# Designing an antibody against bacterial HPr

The target is a bacterial PTS HPr component phosphorylation site protein: MTTEKILLASVNDVKDFVSAVTTANCDIDIAADRYVIDAKSIMGIFSLDLSKPLELRINSSDANEVDAVRQKISKFIIKD

The starting antibody Fv, numbered sequentially along each chain: VH: QVQLVESGPGRVKPSQTLSLTCTVSGDSSSSRRDAENWIRQPAGKELEWIGRIFERTGRVYNPSLKSRVTISVDRSKNEFSLTLNSVTAADTAVYFCGRWNDWKLTNYWGQGTLVTVSS VL: AIQMTQSPSTLSASVGDRVTITCRASQDTDLFLAWYQQKPGKAPKLLIYDVSYLQSGVPTRFSGSGSGTEFTLTISSLQPDDFASYYCQQIGRYTTFGRGTKVEIK

Folding the sequences together gives this model.
């Protein structure tokens, strides 16, 4: 399992993010506080507090698959 | 086919608690991407979204109702429910339950149930 | 929260007319926006999702457009089955409906 810190600051960020992760074959989750949701669910993401950075979890042991996901969502990845 | 049916008392006295249950039948399994919603509509007025529950993300409520509302789910009974505390005549409406997602795989509504708040 | 201003509130039209209904959002943002049809005593029926995508089984005379804060539902040639109320819905953390537009026979 690979983790990234992301920020989804707008409705368009959410639309673009979900479109990107939906193409992945692996399970992808977002963790926020005590909640874990399916990253491929717009309704799930809108149920989170989006004012804060979120933890993205890429559930794959295939390095190529992980890199493909990371590349598609790179603009949402933050440092901190 | 999936069907949603609201059930509960048709009349509730002021200051009491309104409780409704939505029973889901004909169930193909709920997707991780579906949300269970409650919506209401006073006679001749606009639709008002009450809130939703998303199994893993918890509950989101309309800010105007948040202090009085609870939505819960019972997966073993294929049900979800609405509780609205301290009702007044302004809470008289037709109440709908719904199961939706943004990718258009599901958008199901119940037929609605009238709840009248009166003495 | 985002408020939706829907206009007109009531519209009189004849079969064959082109009908346009407008929703304006209180904030200048792109939205997940849907359109619903509702007949008396019935639940709303989804027509259009994500501004312009037609729900399966909805006639092609219905179309949606818009961006930013202004969105429209168009019925290109009104049919007898189209006399109903229409609602826009924005979807985000909170969901907001417009006040509705009743389309009546002229």

All structures and binding outcomes here are computed predictions, not measurements.

## Trial 1

Light-chain G92 only grazes target F46. Suppose we introduce G92V: what happens to binding?

It likely improves, and this variant becomes the current lead. Valine packs against target F46, probably covering hydrophobic surface that glycine leaves exposed.

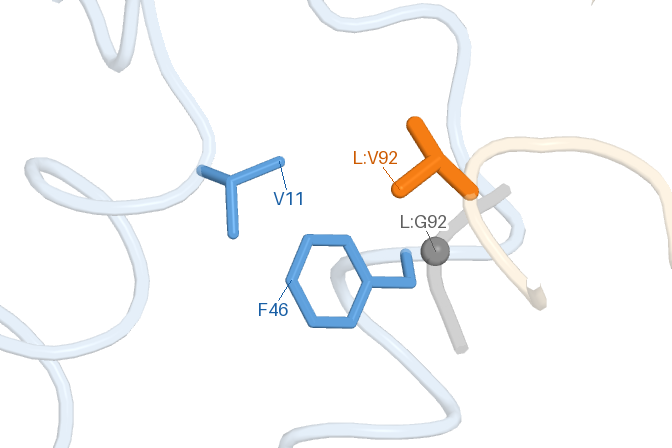
Light-chain G92V beside target V11 and F46, with the old residue gray, the new one orange and the target blue. These views use one predicted model apiece and draw its polar contacts as dashes; some don't hold up in repeat predictions, and the text doesn't count them.

## Trial 2

Heavy-chain R56 has no lasting contact with the target. What happens to binding with R56G?

It likely goes down, so R56 stays. Glycine makes no steady contact either, but nearby heavy-chain F54 shifts from target Y35, S47 and L48 to M43 and G44. The cost may come indirectly, through this loop's arrangement.

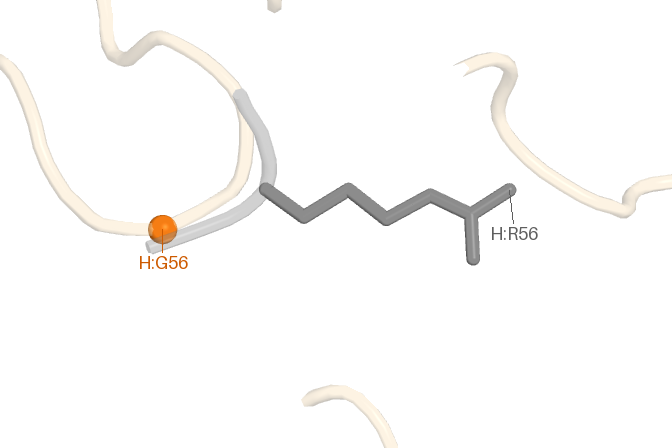
Heavy-chain R56G, with no target residue near enough to draw.

## Trial 3

Heavy-chain A35 brushes target M43, light-chain D30 packs against and hydrogen-bonds to target N12, and light-chain L31 grazes target V11. True or false: heavy-chain A35V with light-chain D30S/L31I would outperform the current lead?

True, by prediction, and all three carry forward. Valine packs against target M43, serine keeps the N12 bond while reaching V11, and isoleucine meets K15. Added packing plausibly outweighs a lost salt bridge between light-chain D50 and target K15, though no single mutation can claim the credit.

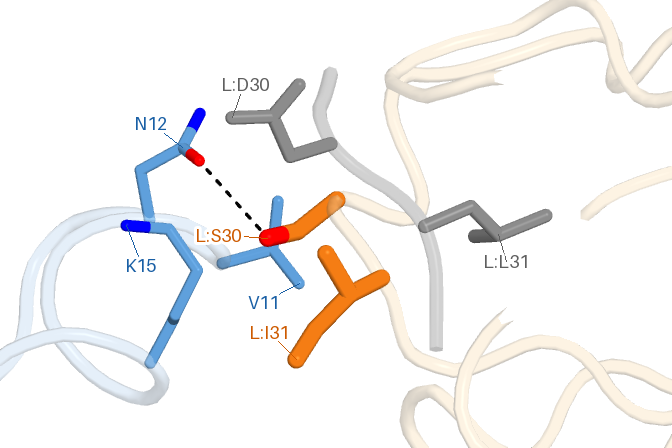
Light-chain D30S/L31I near target V11, N12 and K15, with the old binder laid onto the new pose.

## Trial 4

Light-chain T29 just reaches target V11. How would you sum up the effect of T29V?

Enhanced predicted binding, so the mutation is kept. Valine replaces a hydroxyl with a methyl group but still only skims target V11; the contacts do not explain the gain.

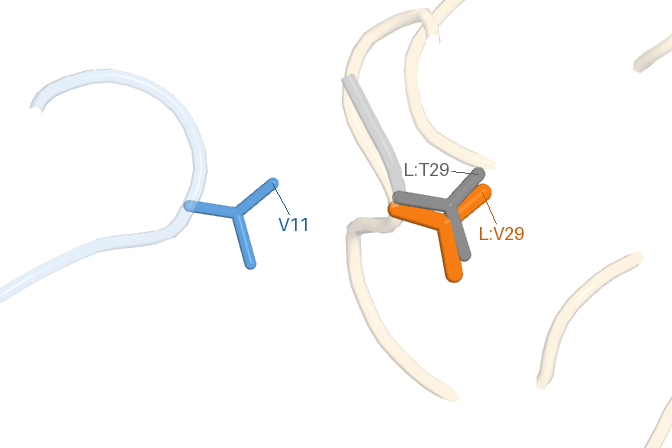
Light-chain T29V beside target V11.

## Trial 5

Heavy-chain R59 grazes target Y35. Light-chain S30 touches target V11 and hydrogen-bonds to N12, while light-chain V92 rests against target V11 and F46. Suppose we combine heavy-chain R59Y with light-chain S30H/V92F: what follows?

Binding probably weakens sharply, and the current lead stands. The variant cannot be placed reliably on the target. Rings may crowd the surface around target V11, but that is conjecture.

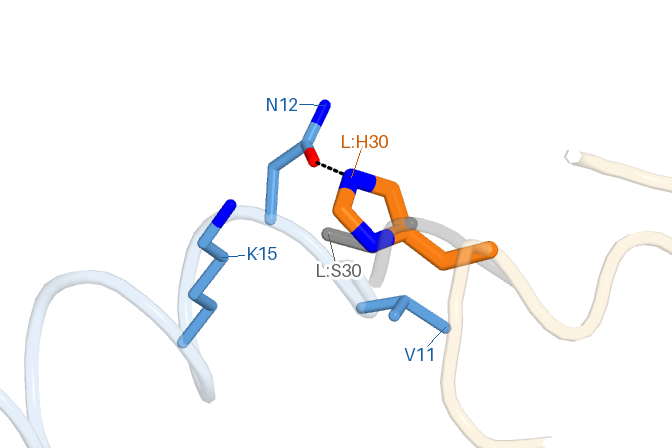
Light-chain S30H near target V11, N12 and K15.

## Trial 6

Heavy-chain R32 forms a salt bridge with target D29 and contacts V36 and D38. Heavy-chain D102 hydrogen-bonds to the backbone of target I42 and M43, and light-chain I91 lies against target M43 and F46. Where does binding go with heavy-chain R32P/D102K and light-chain I91H?

Likely far down, with no dependable binding geometry, so none is kept. Lysine cannot accept hydrogen bonds as aspartate does, proline cannot form a salt bridge, and histidine brings polarity to a greasy patch. Any of these could contribute.

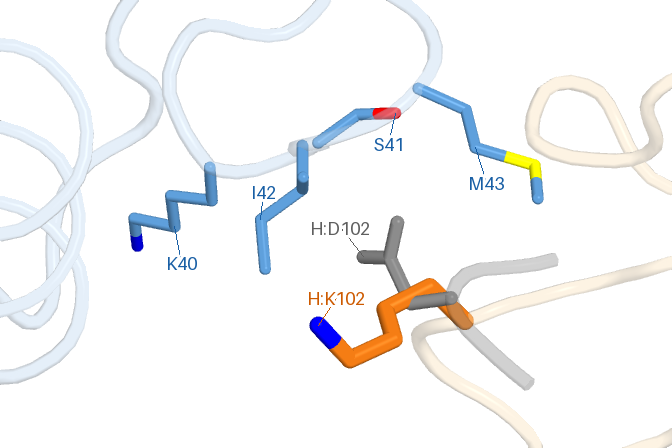
Heavy-chain D102K, laid onto the earlier pose, near target K40, S41, I42 and M43.

## Trial 7

Heavy-chain G58 lightly touches target Y35. True or false: G58A would beat the current lead?

False: it is predicted to underperform and is dropped. Alanine packs against target Y35, but heavy-chain F54 loses its contacts with target Y35 and S47 as the loop rearranges. The exchange may cost more than it gains.

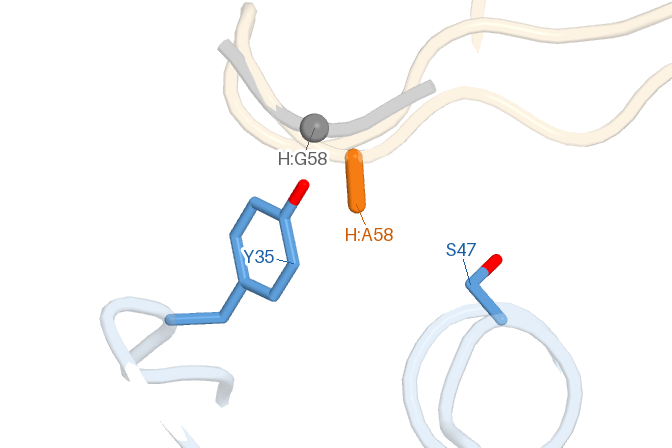
Heavy-chain G58A near target Y35 and S47.

## Trial 8

Heavy-chain R32 and R33 form salt bridges with target D29 and D38 respectively, and heavy-chain V35 sits against target M43. What is the consequence of heavy-chain R32L/R33N/V35K?

Greatly reduced predicted binding, leaving the current lead in place. None of the new residues holds a steady contact. Removing both arginines from an acidic patch while putting a charge near methionine is a plausible cause.

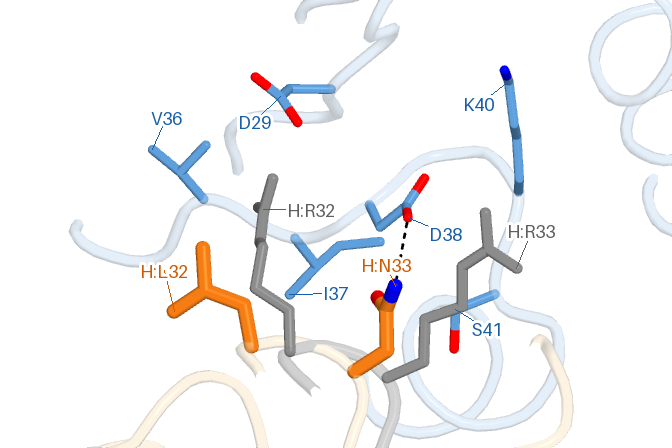
Heavy-chain R32L/R33N near target D29, V36, D38 and S41.

## Trial 9

Heavy-chain R33 pairs with target D38 and touches S41, heavy-chain W100 meets target M43, and light-chain T95 has no stable contact. Suppose we introduce heavy-chain R33Y/W100Y with light-chain T95I: how does binding respond?

It probably weakens greatly, and the set is discarded. Heavy-chain Y33 hydrogen-bonds to target D38, while the other two new residues pack against M43. The salt bridge disappears, as does a bond from heavy-chain E55 to the target D38 backbone, so poorer pairing there may contribute.

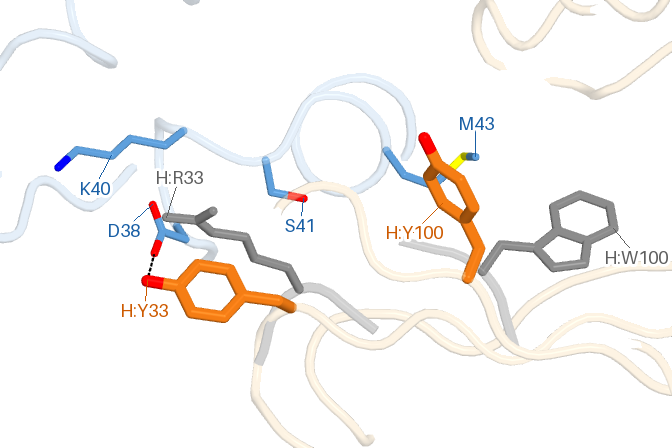
Heavy-chain R33Y/W100Y near target D38, K40, S41 and M43.

## Trial 10

Heavy-chain R33 pairs with target D38, heavy-chain G58 skims target Y35, and heavy-chain D102 bonds to the backbone of target I42 and M43. What happens to binding with R33H/G58P/D102E?

It likely goes up, and all three join the current lead. Histidine packs against target D38 and proline against Y35. The longer glutamate retains both backbone bonds, adds a hydrogen bond to target S41 and packs against M43.

Meanwhile, heavy-chain R32 moves its salt bridge from target D29 to D38, perhaps compensating for the departed arginine. The individual contributions cannot be separated.

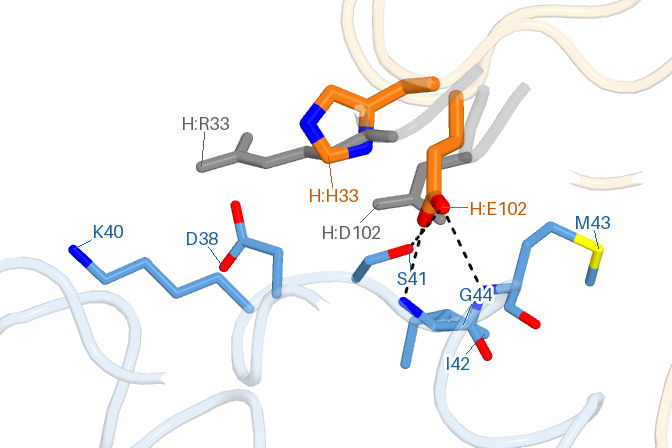
Heavy-chain R33H/D102E near target D38, S41, I42 and M43.

## Trial 11

Light-chain F32 nestles among target V11, K15, I42 and F46. True or false: F32M would outperform the current lead?

False: predicted binding falls, so phenylalanine stays. Methionine reaches the same residues, but a flexible chain may fill this space less well than a flat ring. Some heavy-chain contacts with target D38 and M43 also disappear.

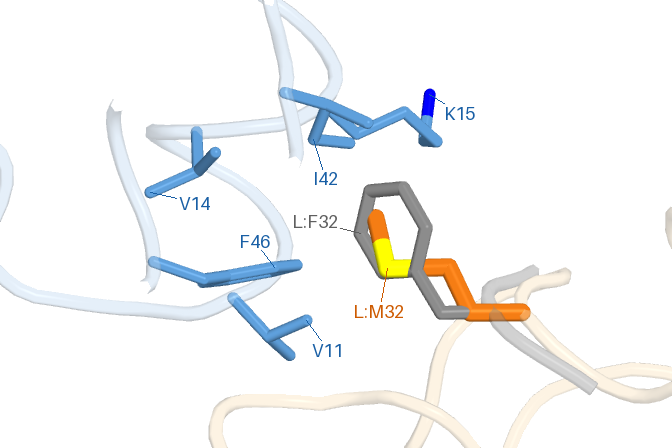
Light-chain F32M among target V11, V14, K15, I42 and F46.

## Trial 12

Heavy-chain R56 now brushes target Y35. How would you summarise the effect of R56G in this setting?

Essentially unaltered predicted binding, and it is not adopted. Glycine only skims target Y35, V36 and I37. The same mutation hurt earlier, so its effect seems to depend on its surroundings, which now include heavy-chain P58.

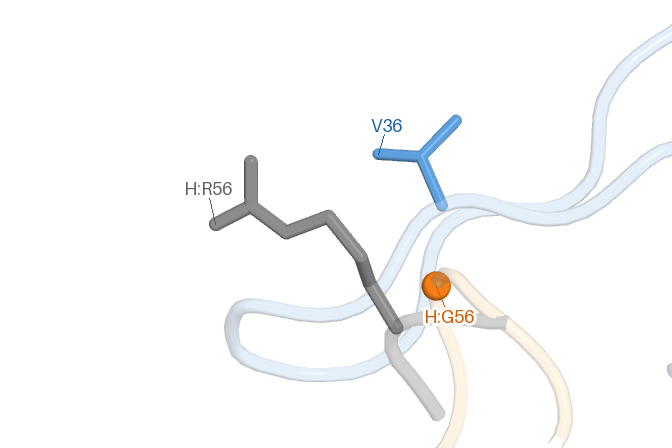
Heavy-chain R56G beside target V36.

## Trial 13

Heavy-chain F54 covers target M43 and G44, heavy-chain E102 hydrogen-bonds to target S41, I42 and M43, and light-chain S30 contacts target V11 and N12. Suppose we introduce heavy-chain F54R/E102D with light-chain S30K: what should we expect?

Probably much weaker binding, with no trustworthy model of the complex; the current lead remains. Aspartate served in earlier leads, so suspicion falls more on the two long, positive side chains, though neither is tested alone.

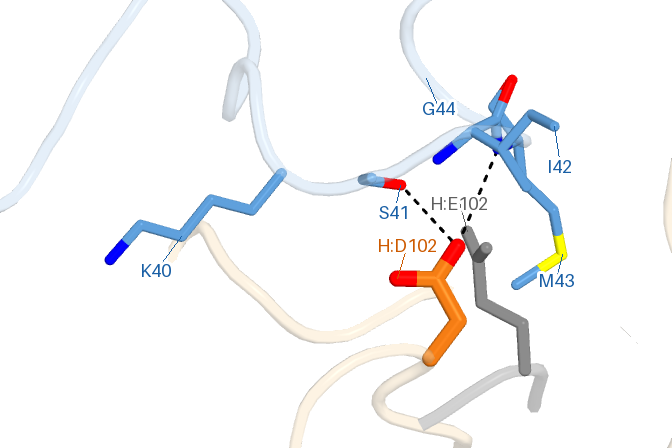
Heavy-chain E102D near target S41, I42 and M43.

## Trial 14

Heavy-chain S28 and E36 make no persistent target contact, and heavy-chain R56 grazes target Y35. What happens to binding with S28P/E36L/R56G?

It likely stays put, and so does the current lead. Proline and leucine gain no steady contact, and glycine merely brushes target Y35 through I37. Such peripheral roles may explain the tie, although some contacts shift elsewhere.

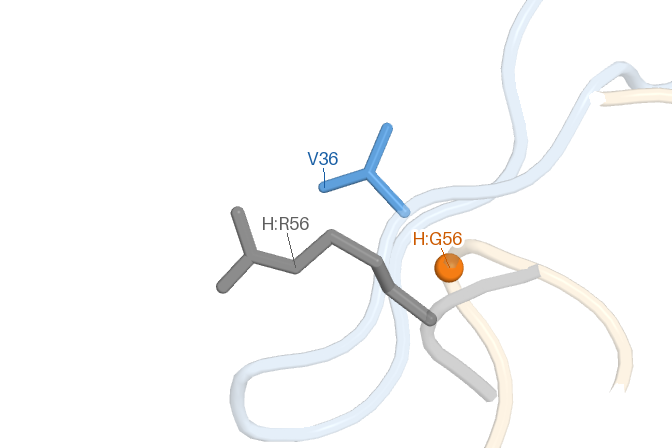
Heavy-chain R56G next to target V36.

## Trial 15

Heavy-chain F54 rests on target M43 and G44, light-chain S30 bonds to target N12, and light-chain F32 contacts target V11, K15, I42 and F46. True or false: heavy-chain F54G with light-chain S30R/F32G would beat the current lead?

False: it is predicted to fare far worse, and no convincing complex emerges. Losing both rings probably strips away central hydrophobic packing, and arginine may fit poorly where serine sat.

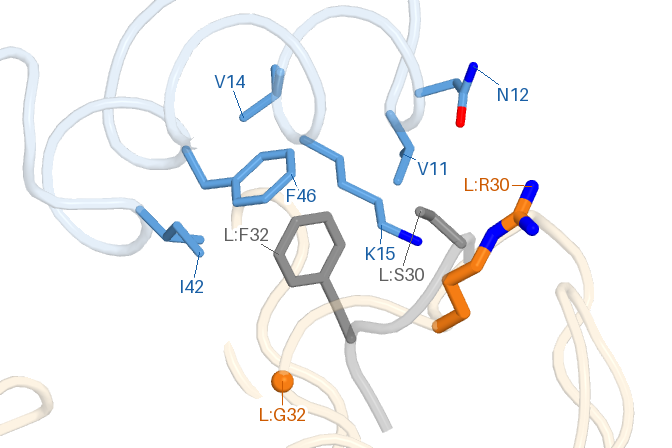
Light-chain S30R/F32G near target V11, N12, K15, I42 and F46.

## What this target wants

The best design comes from trial 10 and is predicted to bind far better than the start. It carries heavy-chain R33H/A35V/G58P/D102E and light-chain T29V/D30S/L31I/G92V.

Its sequence is: VH: QVQLVESGPGRVKPSQTLSLTCTVSGDSSSSRHDVENWIRQPAGKELEWIGRIFERTPRVYNPSLKSRVTISVDRSKNEFSLTLNSVTAADTAVYFCGRWNEWKLTNYWGQGTLVTVSS VL: AIQMTQSPSTLSASVGDRVTITCRASQDVSIFLAWYQQKPGKAPKLLIYDVSYLQSGVPTRFSGSGSGTEFTLTISSLQPDDFASYYCQQIVRYTTFGRGTKVEIK

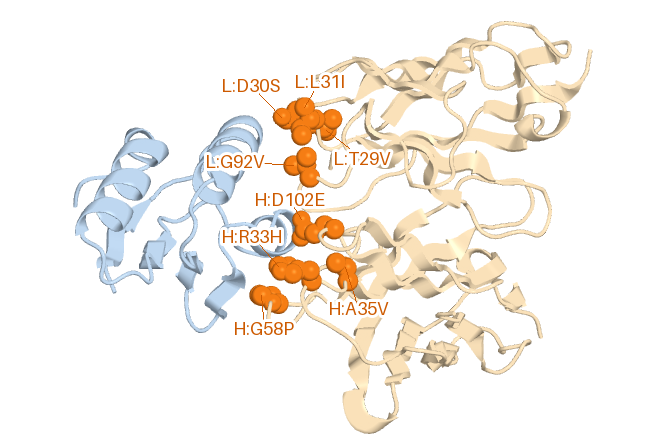
The final complex, with the target pale blue, the binder pale orange and the mutated side chains as orange spheres.

The predictions favor hydrophobic cover over target V11, I42, M43 and F46: aromatic rings at light-chain 32 and heavy-chain 54, and branched aliphatic side chains at light-chain 91 and 92 and heavy-chain 35. Single mutations support light-chain F32, V92 and, for unclear reasons, V29.

Around that core, they favor an acid at heavy-chain 102 for the target I42 and M43 backbone, an arginine at heavy-chain 32 or 33 for target D38, and a small hydrogen-bonding residue at light-chain 30 for target N12.

The combined mutations suggest avoiding bulk at light-chain 30, positive charge at heavy-chain 35, 54 or 102, and leaving target D38 without a charged partner.